# Substitutions in a minibinder against a Sphingomonadales restriction endonuclease

The target was a restriction endonuclease from Sphingomonadales.

Target sequence: MLVREAIENFFASPPSDAGQIANERALQLELACHFRSLGWPVRFEVGLLAPRLSGSTLKPKLNLDLLVEVEGKRVGIELKVPLNGQHPETIYSFCADIEFLESIKRSNQVDLGFCLMATSDRVFWTDSGRGSAIHNQFRAIDGLLSGIIPKPTGLRDSCVALAGSYAAAHVWKPISGNNLFQDGRFLLLEVD

Starting binder: HLDDKTPDELIEALDEAVREAAERGDGETLRRAARAVNDNDANKSDFDDLSPDQRRAILDVFDQ

A model of the two together, with the target as the first chain:
């Protein structure tokens, strides 16, 4: 997969003169630079309509972080760079990104979809054996992101409805060096 | 012309400038933009959360 390899290569050899990533938009732009250096057109914050799955509270219109065009394929990418330690809400938001990409792929608005999380926060890949349901789905070795996922805090009626099933716990890969992230890892899931 | 823009207009200018740099294949300008966004300590992923001063600092990368 050309886009998967490009993202993996970026994290294996990050720009040596880049500073620590302080926000998601900065990583989005760094990745866009990388894709442009490969000759691939990129678009940012593309507004798309997302048909809802039964049982989901997904909004009908969402912005896609990155759209990359590779060999006639439209590749959608959603990013998360968690910096504030709100782990269950961040995992839920990542699942919402998966649902969004499933929906726009199903409606033929993209050909491939990827959800990317990059962080220095080891809590996202460390299974303590004691966590909420969403923690266990995301980071337990046999955990699976699937089905109806309720919002873990706040509004009780909110949920994400995944059509696919995703094993995230053992997918994390190290980010090379410490210039972008201190002891960082990234998680890259292809959406069904 | 940046002095004349509302916060909403600054957001639109940032989005347009980033899109234009990407379209023309100007990787150096995109890289400088990435660094300016990072250096201005924005805690959110989208431009809506940036202050007007932060937006102006980033737009200066695009000569606006």
């Amino acid at each position: 997969m050309l886009v998967r390899e490009a993202i993996e290569n970026f994290f294996a050899s990050p720009p040596s003169d880049a500073g620590q990533i302080a926000n998601e938009r900065a990583l989005q732009l760094e990745l866009a630079c990388h894709f442009r250096s490969l000759g691939w057109p990129v678009r940012f914050e593309v507004g798309l309509l997302a048909p809802r799955l039964s049982g989901s509270t997904l909004k009908p219109k969402l912005n896609l972080d990155l759209l990359v065009e590779v060999e006639g394929k439209r590749v959608g990418i959603e990013l998360k760079v968690p910096l504030n330690g709100q782990h269950p809400e961040t995992i839920y938001s990542f699942c919402a990104d998966i649902e969004f990409l499933e929906s726009i792929k199903r409606s033929n608005q993209v050909d491939l979809g990827f959800c990317l999380m990059a962080t220095s926060d080891r809590v996202f890949w460390t299974d303590s054996g004691r966590g909420s349901a969403i923690h266990n789905q995301f980071r337990a070795i046999d955990g699976l992101l699937s089905g109806i996922i309720p919002k873990p805090t706040g509004l009780r009626d909110s949920c994400v409805a995944l059509a696919g099933s995703y094993a995230a716990a053992h997918v994390w890969k190290p980010i090379s060096g410490n210039n972008l992230f201190q002891d960082g890892r990234f998680l890259l899931l292809e959406v069904d | 012309h940046l002095d004349d823009k509302t916060p909403d207009e600054l957001i639109e200018a940032l989005d347009e400038a980033v899109r234009e740099a990407a379209e023309r294949g100007d990787g150096e300008t995109l890289r400088r933009a990435a660094r300016a966004v990072n250096d201005n300590d924005a805690n959110k992923s989208d431009f809506d959360d940036l202050s007007p001063d932060q937006r102006r600092a980033i737009l200066d990368v695009f000569d606006q």

All structures and binding outcomes described here were computed, and none was measured experimentally.

## p.Arg19Lys/p.Arg35His

Computed binding went down with p.Arg19Lys/p.Arg35His, leaving the starting design as the incumbent. Binder Arg19, in helix 1, had only grazed target Phe44, whereas Arg35, in helix 2, had formed salt bridges with target Asp17 and Glu30. A shorter, mostly neutral histidine may suit those acids poorly, but the candidate had no reliable pose and neither substitution was isolated.

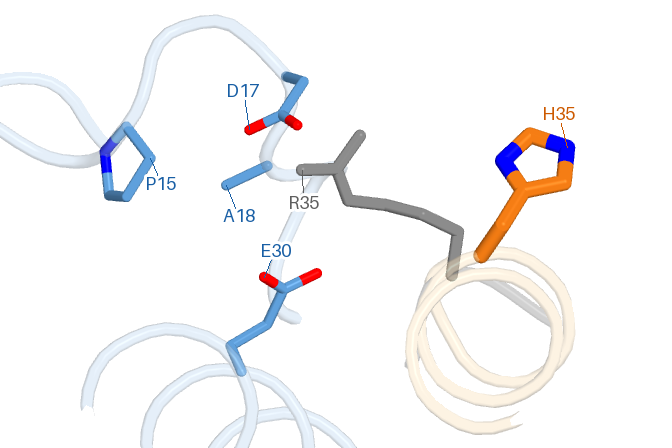
Binder p.Arg35His, with the old side chain gray, the new one orange, and target Pro15, Asp17, Ala18 and Glu30 blue. In every panel, a dashed line is a polar contact in that particular model; the text follows the consensus of the predictions, so the two can differ.

## p.Asp15Asn

With p.Asp15Asn, computed binding went down. Binder Asp15, in helix 1, had formed a salt bridge with target Arg25. Asparagine is similar in size but neutral, so the lost charge was a plausible cause, although the candidate's placement was uncertain.

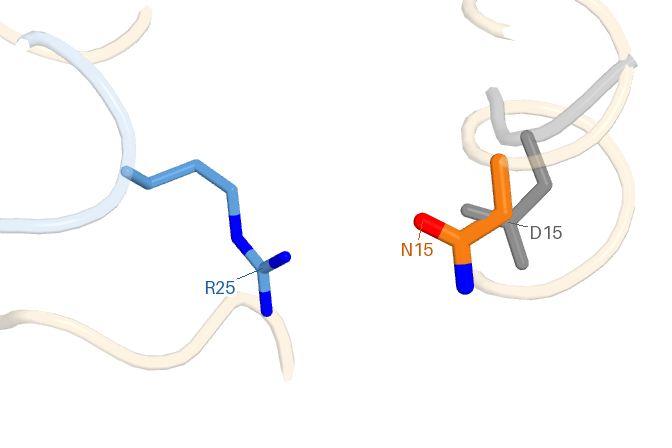
Binder p.Asp15Asn beside target Arg25.

## p.Ala22Leu/p.Val37Leu

The pair p.Ala22Leu/p.Val37Leu sent computed binding down. Binder Ala22, in helix 1, had rested against target Phe44, and Val37, in helix 2, against target Arg25, Ala26 and Leu29. Both substitutions added bulk, but no dependable model showed how either leucine fitted.

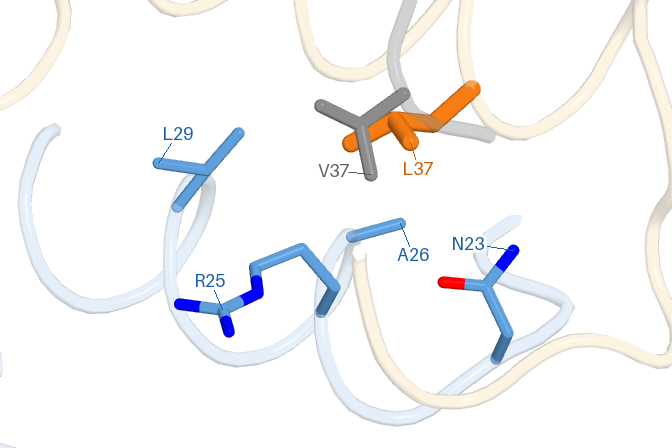
Binder p.Val37Leu among target Asn23, Arg25, Ala26 and Leu29.

## p.Phe47Trp

Computed binding went down for p.Phe47Trp. In the incumbent, binder loop residue Phe47 lay against target Arg25. The larger ring may have fitted less well there, though its contacts could not be established.

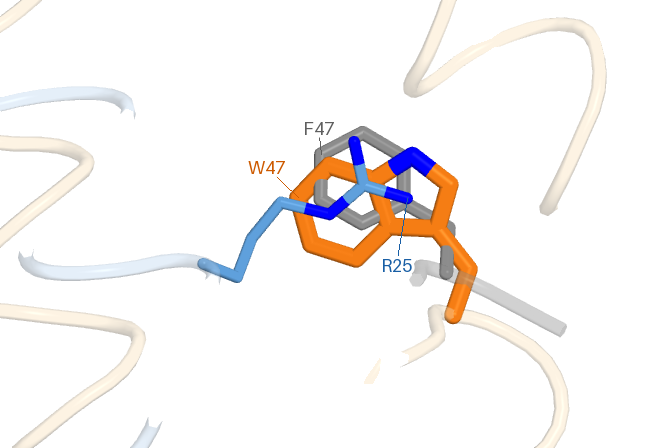
Binder p.Phe47Trp next to target Arg25.

## p.Arg31Glu/p.Ala34Val

When helix 2 received p.Arg31Glu/p.Ala34Val, computed binding went down. Binder Arg31 had formed a salt bridge with target Asp17, and binder Ala34 had sat against target Leu29 and Glu30. Charge repulsion or crowding by the branched valine could have contributed, but there was no trustworthy pose to inspect.

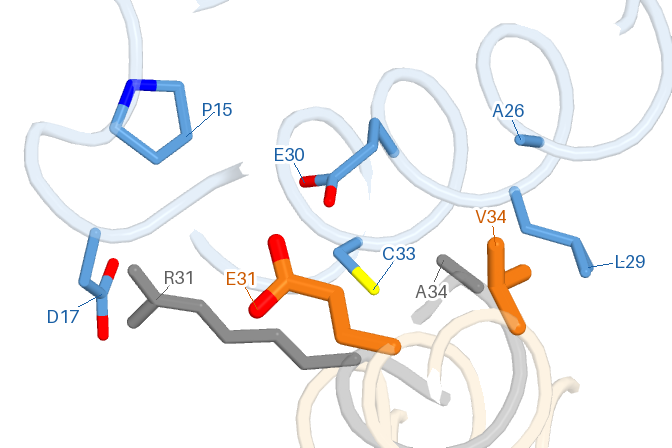
Binder p.Arg31Glu/p.Ala34Val overlaid on the incumbent's pose, near target Asp17, Leu29 and Glu30.

## p.Phe47Ala

Under p.Phe47Ala, computed binding went down. Alanine removed the binder ring that had touched target Arg25, and the candidate could not be placed with confidence. Together with the tryptophan result, this suggested that phenylalanine's size suited the position.

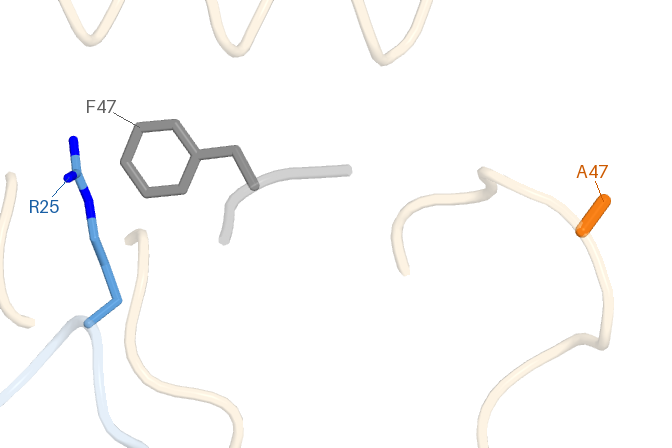
Binder p.Phe47Ala superimposed on the incumbent's pose, with target Arg25.

## p.Gly27Thr

Computed binding went up with p.Gly27Thr, and this candidate became the incumbent. Binder Gly27, in helix 2, had scarcely reached target Cys33. Threonine packed against target Cys33, Arg36 and Ser37, probably filling space that glycine left empty along the target helix. Nearby, binder Arg31 took over the salt bridge to target Glu30 from binder Arg35.

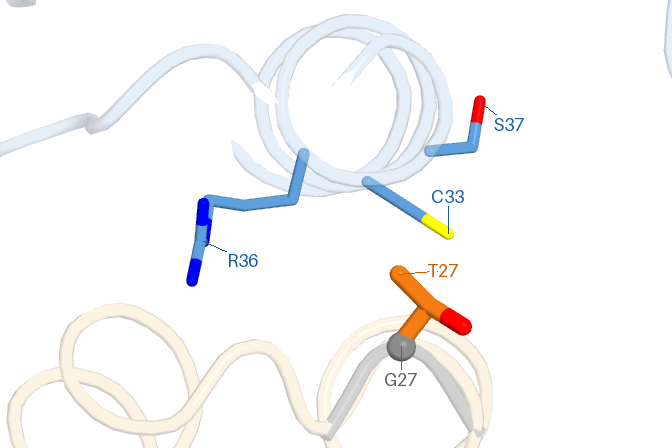
Binder p.Gly27Thr with target Cys33, Arg36 and Ser37.

## p.Val37Leu

Applied alone to the new incumbent, p.Val37Leu brought computed binding down. Leucine still touched target Arg25 and Ala26, but lost valine's contact with target Leu29 and the backbone hydrogen bond to target Asn23. Binder Ala22 also lost its backbone hydrogen bond to target Arg36, suggesting that the longer side chain shifted the binder.

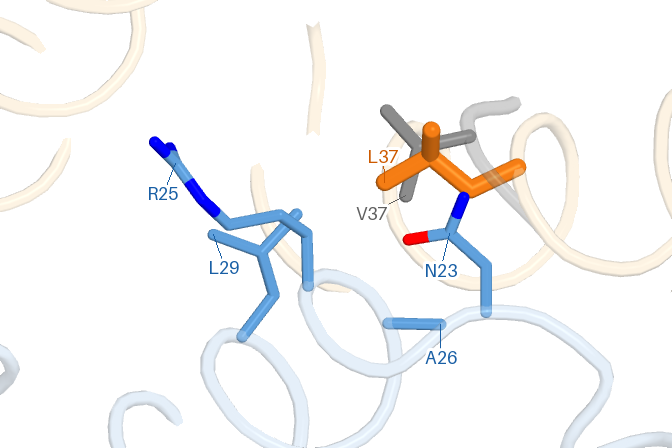
Binder p.Val37Leu facing target Asn23, Arg25, Ala26 and Leu29.

## p.Leu14Phe/p.Ala22Leu

With p.Leu14Phe/p.Ala22Leu, computed binding went up sharply, and both helix 1 substitutions were carried forward. Binder Leu14 had made no steady target contact, whereas Phe14 lay against target Arg25 and Leu29. Binder Leu22 kept alanine's backbone hydrogen bond to target Arg36 and its contact with Phe44, and added packing against target Ala32, Arg36 and Val42. Fuller coverage of this largely nonpolar surface probably explained the gain, though neither substitution could be credited alone.

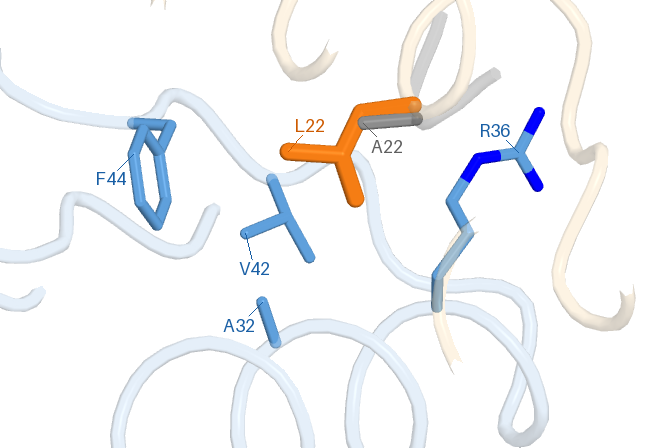
Binder p.Ala22Leu among target Ala32, Arg36, Val42 and Phe44.

## p.Asp15Leu

Computed binding went down after p.Asp15Leu. Leucine retained contact with target Phe44 and Glu45 and removed a like-charge pairing with the latter, but gave up the salt bridge to target Arg25. As with asparagine, the negative charge appeared to be worth keeping.

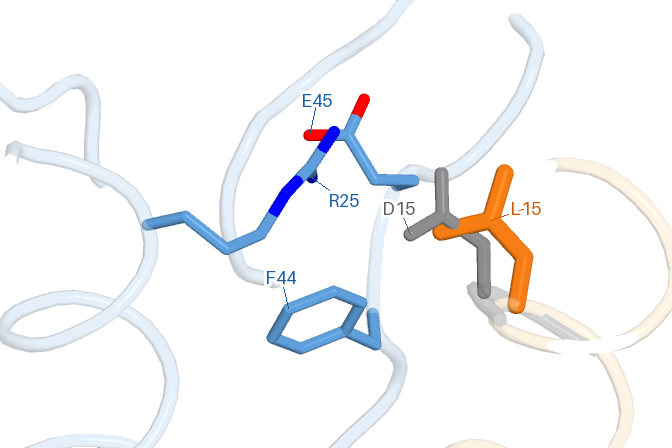
Binder p.Asp15Leu near target Arg25, Phe44 and Glu45.

## p.Asp15Glu/p.Leu22Glu

The combination p.Asp15Glu/p.Leu22Glu drove computed binding far down. Binder Glu15 preserved the salt bridge to target Arg25. Binder Glu22 gained a salt bridge to target Arg36 and a hydrogen bond to the target Val42 backbone, but lost packing against target Ala32 and Arg36. Binder Arg19 also lost its hydrogen bonds to the backbone of target Phe44 and Glu45. Burying a charge on nonpolar surface may have been costly, although the longer acid at position 15 could also have contributed.

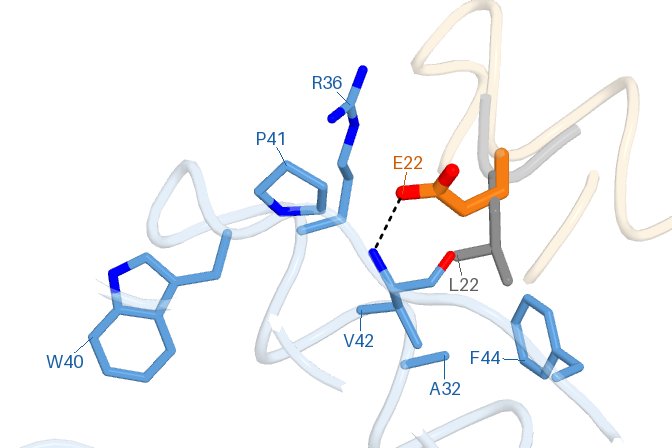
Binder p.Leu22Glu with target Ala32, Arg36, Val42 and Phe44.

## p.Arg35Lys

Computed binding was essentially unchanged by p.Arg35Lys, so the incumbent was retained. Binder Arg35 had hydrogen-bonded to the backbone of target Asp17, while lysine found no lasting contact. That bond apparently contributed little in this design.

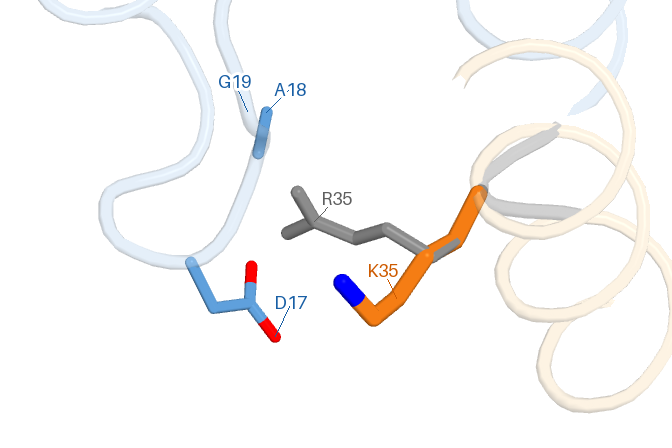
Binder p.Arg35Lys beside target Asp17, Ala18 and Gly19.

## p.Phe14Leu/p.Ala34Asp

For p.Phe14Leu/p.Ala34Asp, computed binding went down steeply. The reversion removed the binder ring that had covered target Arg25 and Leu29, while aspartate put a negative charge where binder Ala34 had met target Ala26, Leu29 and Glu30. Either could have been harmful, and no reliable pose emerged.

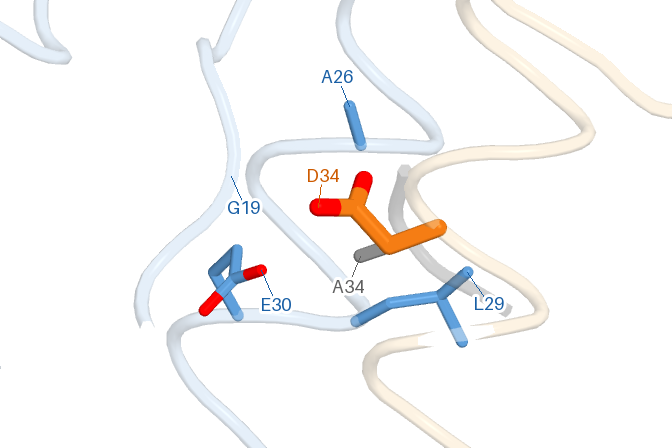
Binder p.Ala34Asp near target Gly19, Ala26, Leu29 and Glu30.

## p.Val18Phe

The helix 1 substitution p.Val18Phe took computed binding down by a large margin. Phenylalanine kept valine's contacts with target Leu29 and Phe44 and added target Ala32. However, binder Asp15 lost contact with target Glu45, and binder Thr27 with target Cys33. The ring may have wedged the surfaces apart, although these changes did not clearly explain so large a drop.

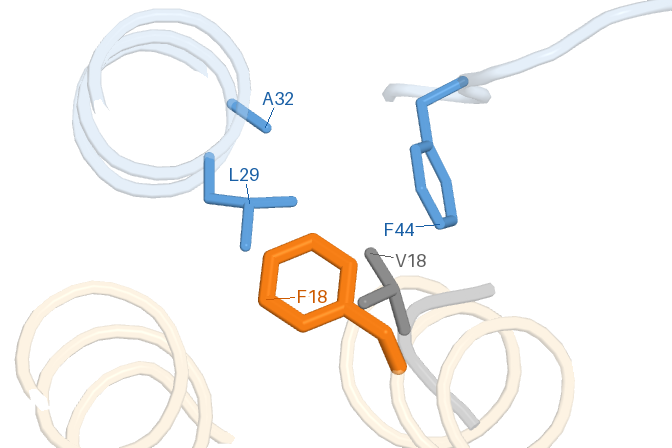
Binder p.Val18Phe among target Leu29, Ala32 and Phe44.

## p.Arg31Ser/p.Ala34Gln

Computed binding went down greatly with p.Arg31Ser/p.Ala34Gln. Binder Ser31 kept none of arginine's contacts, including the salt bridges to target Asp17 and Glu30. Binder Gln34 hydrogen-bonded to target Glu30 but no longer touched target Ala26, and binder Phe14 and Leu22 both lost some packing. Lost charge pairing and added bulk were both plausible causes.

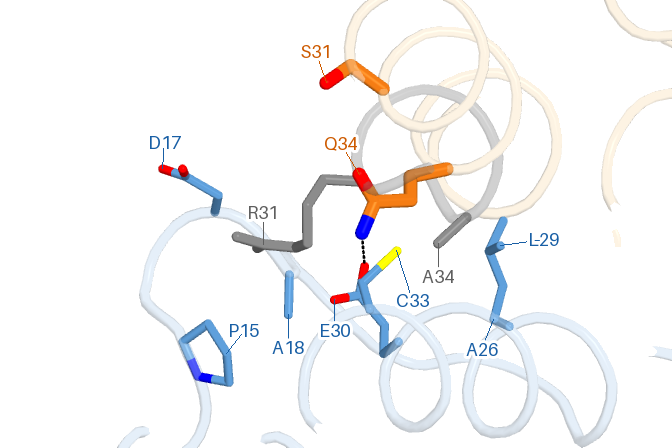
Binder p.Arg31Ser/p.Ala34Gln with target Pro15, Asp17, Ala26, Leu29, Glu30 and Cys33.

## Final design: p.Leu14Phe/p.Ala22Leu/p.Gly27Thr

The best design carried p.Leu14Phe/p.Ala22Leu/p.Gly27Thr. Its computed binding was far above that of the starting binder, and its interface was predicted with confidence.

Final sequence: HLDDKTPDELIEAFDEAVREALERGDTETLRRAARAVNDNDANKSDFDDLSPDQRRAILDVFDQ

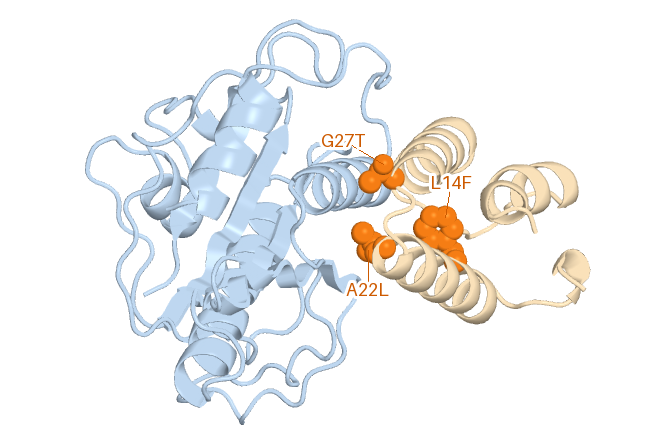
The final complex, with the target pale blue, the binder pale orange and the substituted side chains as orange spheres.

The predictions favored nonpolar coverage of target Leu29, Ala32, Val42 and Phe44 by binder helix 1, with an aromatic ring at position 14, a compact valine at 18 and leucine at 22. In helix 2, they favored threonine over glycine at 27 and valine over leucine at 37. Complementary charges flanked this packing: binder Asp15 paired with target Arg25, and binder Arg31 with target Asp17 and Glu30. Binder Asn38, which was never varied, hydrogen-bonded to the backbone of a target loop.

The predictions disfavored neutralizing binder Asp15, enlarging Val18 or Val37, and replacing Phe47 with alanine or tryptophan. They also argued against an acid at binder position 22, loss of Arg31 and residues larger than alanine at 34, although those changes were tested only alongside other substitutions.